# Tuning a minibinder's interface with a DUF2383 protein

The starting design is a 70-residue helical minibinder that lays its second helix across a DUF2383 domain-containing protein from *Phaeodactylibacter*.

Target sequence: MANNQDKPWNKKRYDANTHASGIALINNLMMRNKDAEERYREAAAVATDESLVQYLESLARYRNSLYEPLFEWMNALPPTPMPISKQSRSYLYEHWGDFREALLLNNKSKVVEFCEDSEKKISRAYREAVAQTGVPKDINEFLNKQLQHILKIRRKVERMETVPMLHDNDF

Starting design: MKVEEALELVKELDDYDKRQLKYQLDYYIRYMENHGLLSDEEIEELWEKWEKGSDEDLAYVYVTFAKAIQ

Modelled complex:
Amino acid sequence: MANNQDKPWNKKRYDANTHASGIALINNLMMRNKDAEERYREAAAVATDESLVQYLESLARYRNSLYEPLFEWMNALPPTPMPISKQSRSYLYEHWGDFREALLLNNKSKVVEFCEDSEKKISRAYREAVAQTGVPKDINEFLNKQLQHILKIRRKVERMETVPMLHDNDF
Amino acid sequence: MKVEEALELVKELDDYDKRQLKYQLDYYIRYMENHGLLSDEEIEELWEKWEKGSDEDLAYVYVTFAKAIQ
């Protein structure tokens, strides 16, 4: 049986009570990043304007770049039960109809506004996770590192034109 | 039989919950590819803990599909 309970280094280092809250935060942010990535990709498939397609795909790639290190954290740990409960819905889910309409009408400023508000809601989730007490220090530092990188990107976007032009080295 | 019950519960989920379920299952599959299959006992143990802190229908669907993948 291939699970971490049979491996001395995982078994001896893992403390389920100490890590449970941190693991839940990581999984929650994994799911939020994945939802945003998928929705940005769906939006890019609907968009006809080249600058909007590039913008949406860059957001999707960025969200995936945050997802993967979160997965690596989970992948290094034994299987851990996590509550599956209703969460605050993503901004784009709550506004999908209006967002899709803006895409179909090629309303660039509205599309960007929806994406910025989506980004703001995910950033808030990161802030809440970093502020949570009782989380292992290494997990908190890792999440704060992702938060600081997110905030850096948001500052760059605020200085750009109506449709942000993001390149891979902006990330 | 149990997979059919889980599928009926999935039909009652809104789009957001359906996607969350998909993302969790995709994560589980990838984790399993890296570490090997979980035994039925390990899945049952996870189920018991999930049920205590979870929306009961979502946990049932997730565990039912996790077992079916094995």

At one end of that helix, binder residues 14 to 19 meet the target's Arg39, Glu42, Arg89 and Tyr93. In the middle, binder Tyr23, Gln24 and Tyr27 rest on target helices. The far end reaches the target's Asn75, while later binder helices touch the target loop from Pro79 to Ile84.

All structures and binding outcomes here are a model's predictions, not measurements. Each trial is compared with the parent sequence, the best design up to that point.

## Trial 1: Y23F

Binder Tyr23 lies against the target's Met31, Lys34, Asp35 and Glu38 and hydrogen-bonds to Asp35. Y23F removes only its hydroxyl. By the model, the variant is far less likely to bind. No reliable pose emerges, which suggests that a polar tip matters on this charged patch.

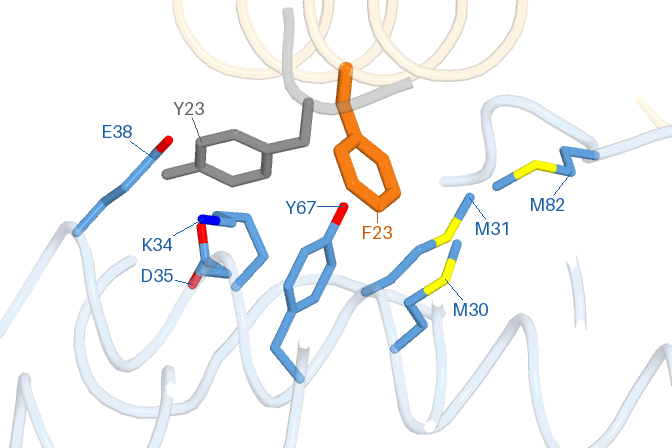
Y23F, with the old side chain in gray, the new one in orange, and target residues including Lys34, Asp35 and Glu38 in blue. Only one of the repeated predictions is pictured each time, with dashes for its possible hydrogen bonds; only those that persist from model to model count as bonds in the text.

## Trial 2: D14L and N34T

Binder Asp14 forms a salt bridge with target Arg89 and a hydrogen bond with target Tyr93, while binder Asn34 touches and hydrogen-bonds to target Asn75. With D14L and N34T, the predicted likelihood of binding is about the same, and the parent sequence stays.

Thr34 keeps the hydrogen bond, but Leu14 has no stable partner. The binder shifts, losing salt bridges to target Arg39 and Arg89 and gaining hydrogen bonds to target Tyr93 and Met82, which may compensate.

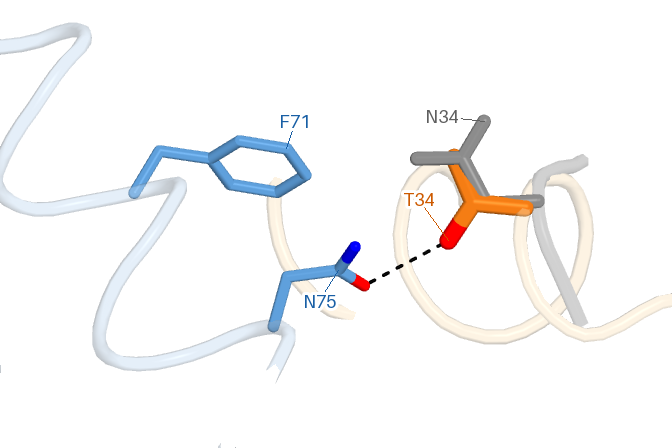
N34T beside the target's Phe71 and Asn75.

## Trial 3: Y23K

Y23K puts a flexible, positive side chain where the binder's ring meets the target's Met31, Lys34, Asp35 and Glu38. The model finds this design less likely to bind. Lys23 forms a salt bridge with Asp35 but loses Met31, and binder Asp15 lets go of target Arg39. A charge pair apparently cannot replace the ring's broad packing.

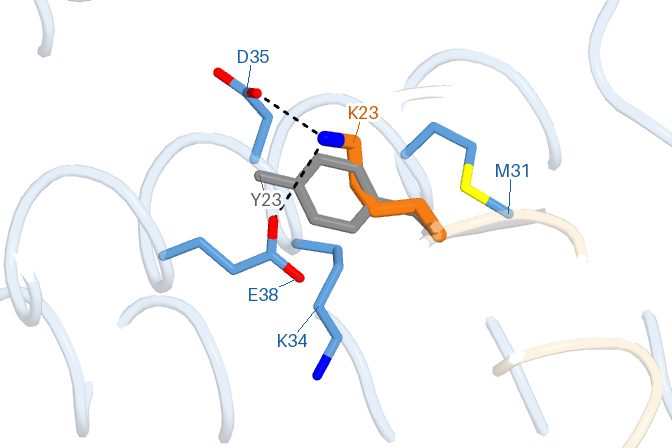
Y23K among the target's Met31, Lys34, Asp35 and Glu38.

## Trial 4: Q24Y

Binder Gln24 hydrogen-bonds to target Asn27 and leans on target Met31. Q24Y replaces its amide with a bulky ring. Binding becomes far less likely in the model, which cannot place the binder reliably. Tyrosine may be too large for this spot or unable to reproduce the hydrogen bond.

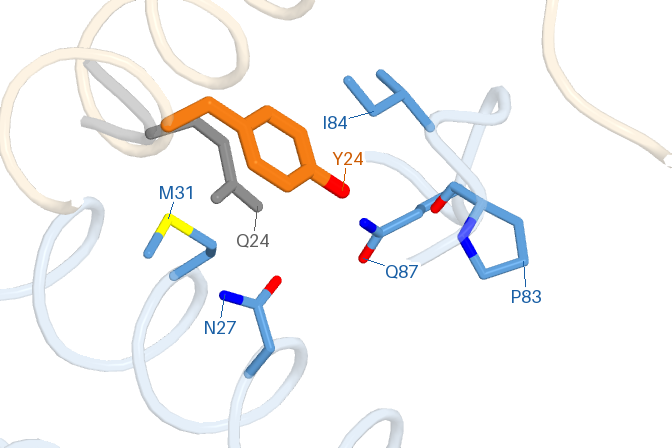
Q24Y laid onto the parent's pose, near the target's Asn27, Met31 and Ile84.

## Trial 5: G36R and S54E

G36R and S54E add charges to two binder loops. Gly36 has no lasting target contact, and Ser54 hydrogen-bonds to the backbone of target Ile84. Together they make the design much less likely to bind, by the model.

Neither new side chain holds the target, and binder Leu46 leaves target Pro79. The lost hydrogen bond or the loss of glycine's flexibility could be responsible.

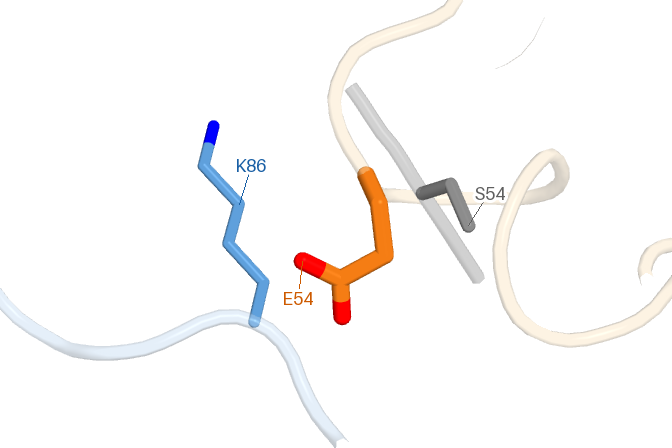
S54E near the target's Lys86, with the old binder laid onto the new pose.

## Trial 6: D15N and Y31F

D15N neutralizes binder Asp15, the partner of target Arg39. Y31F removes the hydroxyl from binder Tyr31, which touches the target's Asn75 and Pro79 and hydrogen-bonds to its Leu77 backbone. The model rates the pair far less likely to bind and finds no convincing pose. Each change plausibly costs a polar link, but their shares cannot be separated.

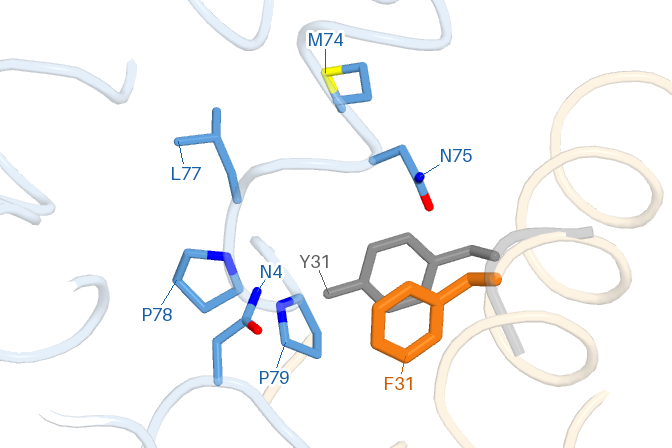
Y31F laid onto the parent's pose, by the target's Asn75, Leu77 and Pro79.

## Trial 7: Y16R

Binder Tyr16 rests on the target's Arg89, Ser90 and Tyr93, and Y16R trades its ring for a positive charge. The predicted chance of binding falls sharply. The pose is uncertain, but lost ring packing and repulsion from Arg89 are reasonable explanations.

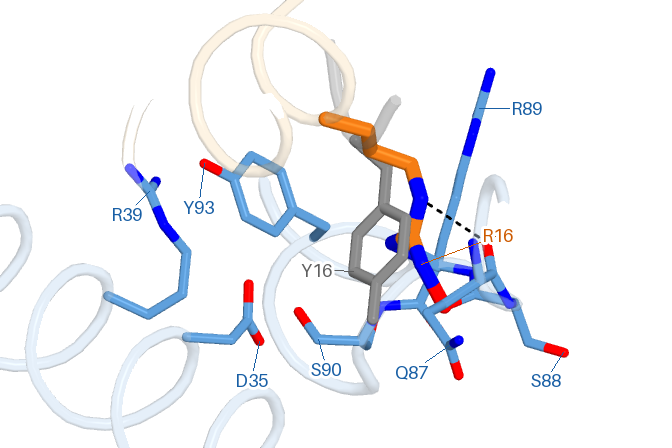
Y16R with the target's Arg39, Arg89, Ser90 and Tyr93.

## Trial 8: Y16M and R19W

Y16M replaces the same binder ring beside target Arg89 and Tyr93. R19W replaces binder Arg19, which pairs with target Glu42 but sits against the like-charged target Arg39. This variant is less likely to bind, according to the model.

In a shifted pose, both new residues touch the target's Met31 and Lys34, and Trp19 also reaches target Tyr67. The salt bridges to target Glu42 and Arg39 disappear, and the new packing apparently does not repay them.

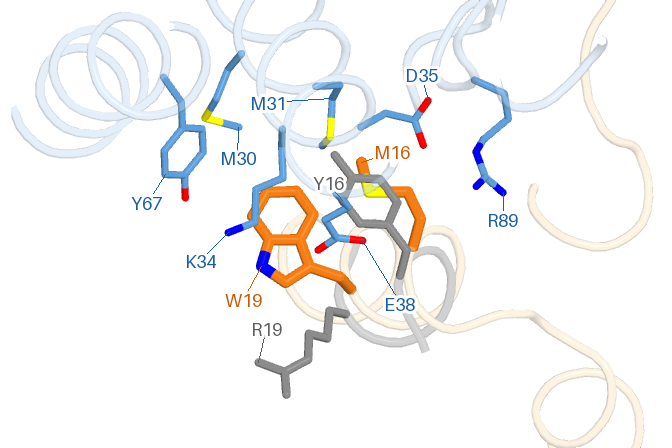
Y16M and R19W near the target's Met31, Lys34, Tyr67 and Arg89, with the old binder laid onto the new pose.

## Trial 9: Y23E and L37I

Y23E puts an acid where binder Tyr23 meets target Asp35 and Glu38. L37I alters a binder loop residue that only grazes target Met1. By the model, binding is far less likely, with no dependable pose. Repulsion between acids and loss of the ring are likely causes, although Ile37 may contribute.

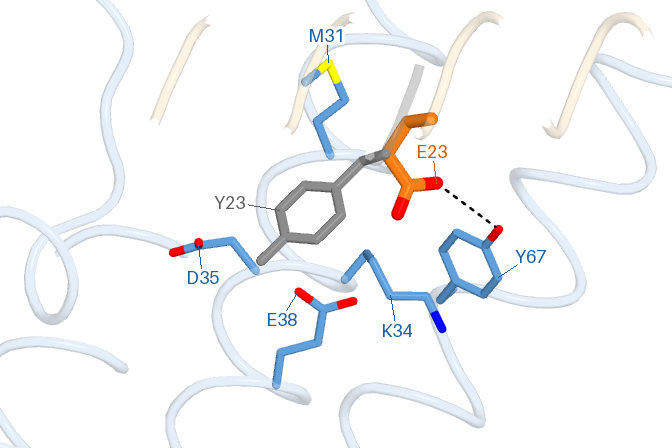
Y23E facing the target's Lys34, Asp35 and Glu38.

## Trial 10: D17E and Q20E

D17E lengthens binder Asp17, which forms a salt bridge with target Arg89. Q20E adds a charge at binder Gln20, which just brushes the target's Met31 and Asp35. The result is much less likely to bind in the model, and its placement is unresolved. Glu20 may repel Asp35, or Glu17 may fit its salt bridge poorly.

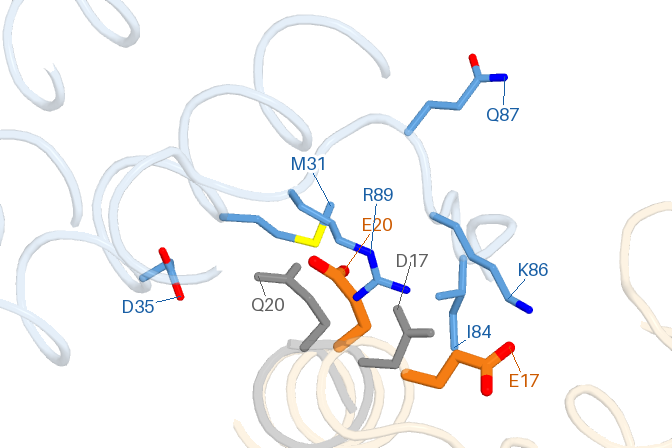
D17E and Q20E with the target's Met31, Asp35 and Arg89.

## Trial 11: G36V and L58Y

G36V replaces the binder's loop glycine, which has no regular target partner, and L58Y enlarges binder Leu58, which touches target Ile84. The model judges binding far less likely and offers no trustworthy pose. A strained loop or crowding around Tyr58 could explain this.

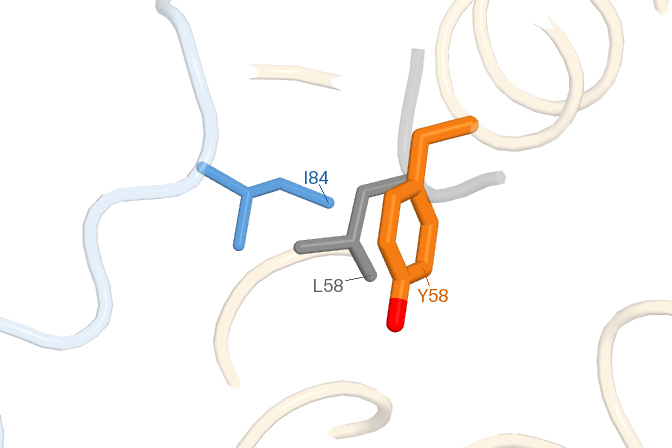
L58Y next to the target's Ile84.

## Trial 12: Q20L

Q20L makes binder Gln20, with its faint contacts to target Met31 and Asp35, nonpolar. By the model, this design is far more likely to bind, and it becomes the parent sequence.

Leu20 settles against the target's Asp35 and Gln87. The pose shifts, bringing binder Leu9, Val10 and Leu13 onto target Ile84, while binder Asp14 and Asp15 lose their bonds to target Tyr93 and Arg39, respectively. The gain probably comes from both the closer local fit and the new hydrophobic cluster. One change can rearrange contacts well beyond its own site.

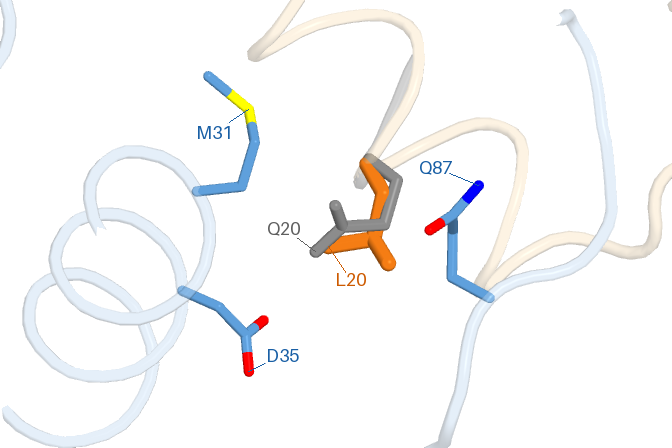
Q20L with the target's Met31, Asp35 and Gln87.

## Trial 13: Y23K

In the new parent sequence, binder Tyr23 still covers the target's Met31, Lys34, Asp35 and Glu38, though without its hydrogen bond. On this background, Y23K leaves the design far less likely to bind, by the model.

Lys23 forms salt bridges with both acids, but it loses Met31, and the binder moves so that its Leu9, Val10 and Leu13 leave target Ile84. The packing seems to be worth more than the charge pairs.

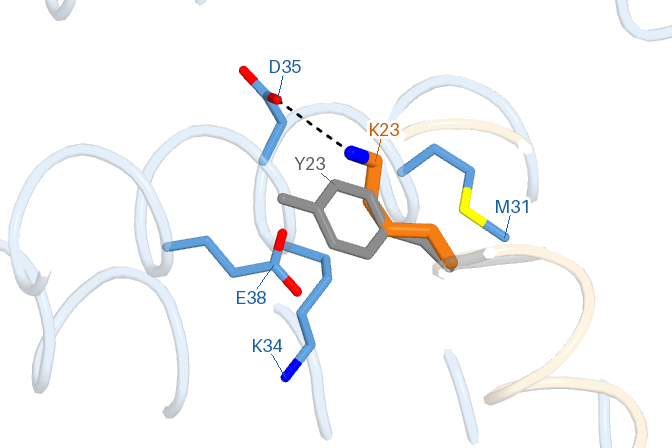
Y23K against the target's Met31, Lys34, Asp35 and Glu38.

## Trial 14: L20M and Y27F

L20M puts a longer, flexible side chain where binder Leu20 meets target Asp35 and Gln87. Y27F takes the hydroxyl off binder Tyr27, which sits on the target's Met30, Phe71 and Met74. The model finds this design more likely to bind, and both changes enter the parent sequence.

Both positions keep their contacts, with Met20 adding target Met31 and Phe27 adding target Asn75. Binder Tyr16 gains contacts with target Gln87 and Ser88, while binder Arg30 loses its salt bridge to target Glu68. Methionine's reach and phenylalanine's match to a nonpolar patch may each help, but neither is tested alone.

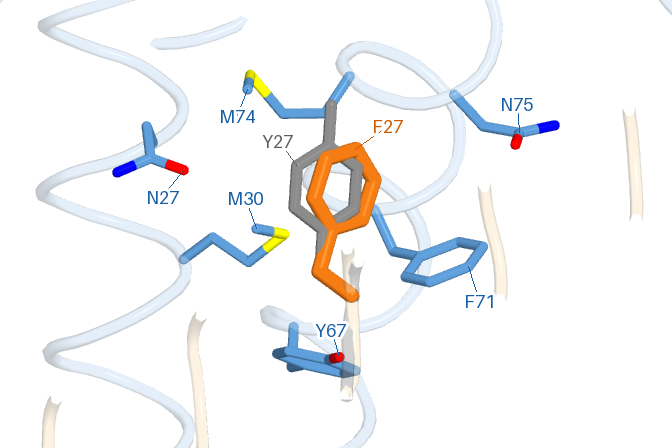
Y27F among the target's Met30, Phe71, Met74 and Asn75.

## Trial 15: L21A

L21A shortens binder Leu21, which makes no persistent target contact. The variant is about as likely to bind as its parent, by the model, and is not carried forward. Ala21 also stays clear of the target. Binder Tyr62 and Ile69 lose touch with target Pro81 and Thr80, respectively, apparently at little cost.

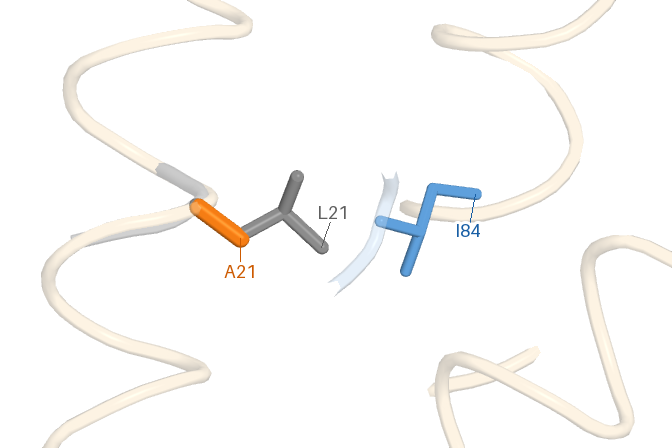
L21A with the target's Ile84.

## Trial 16: Y16R and Y31E

Binder Tyr16 now lies on the target's Gln87, Arg89 and Tyr93 and hydrogen-bonds to the target backbone at Ser88 and Ser90. Binder Tyr31 still holds target Asn75, Leu77 and Pro79. Y16R and Y31E replace both rings with charged side chains. Predicted binding becomes far less likely, with no well-defined pose. Y16R alone is very costly in trial 7, so it may suffice here, leaving the effect of Glu31 unknown.

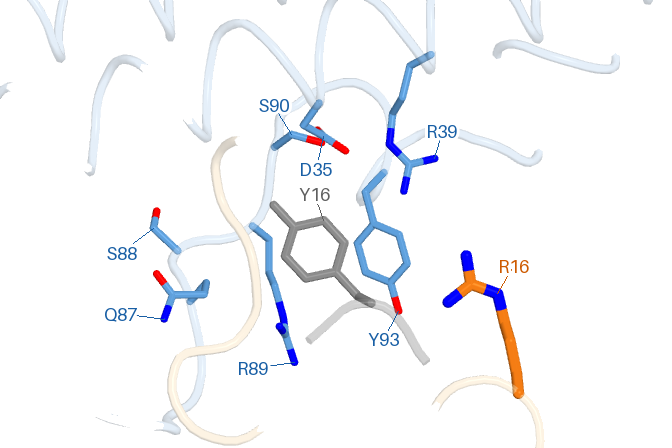
Y16R laid onto the parent's pose, by the target's Gln87, Arg89 and Tyr93.

## The final design

The best design comes from trial 14 and differs from the start by Q20M and Y27F. By the model, it is far more likely to bind than the starting design, and its interface is predicted with confidence.

Final sequence: MKVEEALELVKELDDYDKRMLKYQLDFYIRYMENHGLLSDEEIEELWEKWEKGSDEDLAYVYVTFAKAIQ

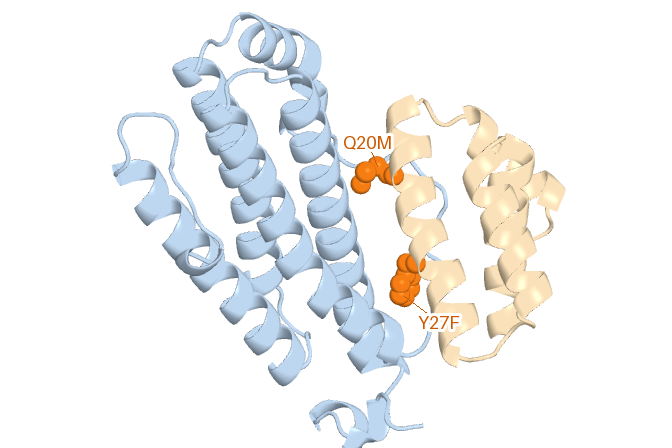
The final complex, with the target in pale blue, the binder in pale orange and the changed side chains, Met20 and Phe27, as orange spheres.

## What this target wants from a binder

The predictions favor a helix with a nonpolar side chain at binder position 20, against the target's Asp35 and Gln87. Leucine there gives the clearest gain, and methionine combined with Phe27, on the target's Met30, Phe71 and Met74, does better still. In the favored pose, binder Leu9, Val10 and Leu13 gather around target Ile84.

The model also prefers to keep the binder's Tyr16 beside target Arg89, its Tyr23 across target Met31 and Asp35, and its Gln24 at target Asn27. Binder Asp17 and Tyr31 supply a salt bridge and backbone hydrogen bonds that look worth keeping, though they are changed only in pairs.

The predictions argue against arginine at binder position 16, tyrosine at 24, and phenylalanine or lysine at 23. On weaker evidence from paired changes, they also disfavor acids at 20 or 23 and replacing Gly36. Where a new salt bridge comes at the cost of ring packing, they favor the ring.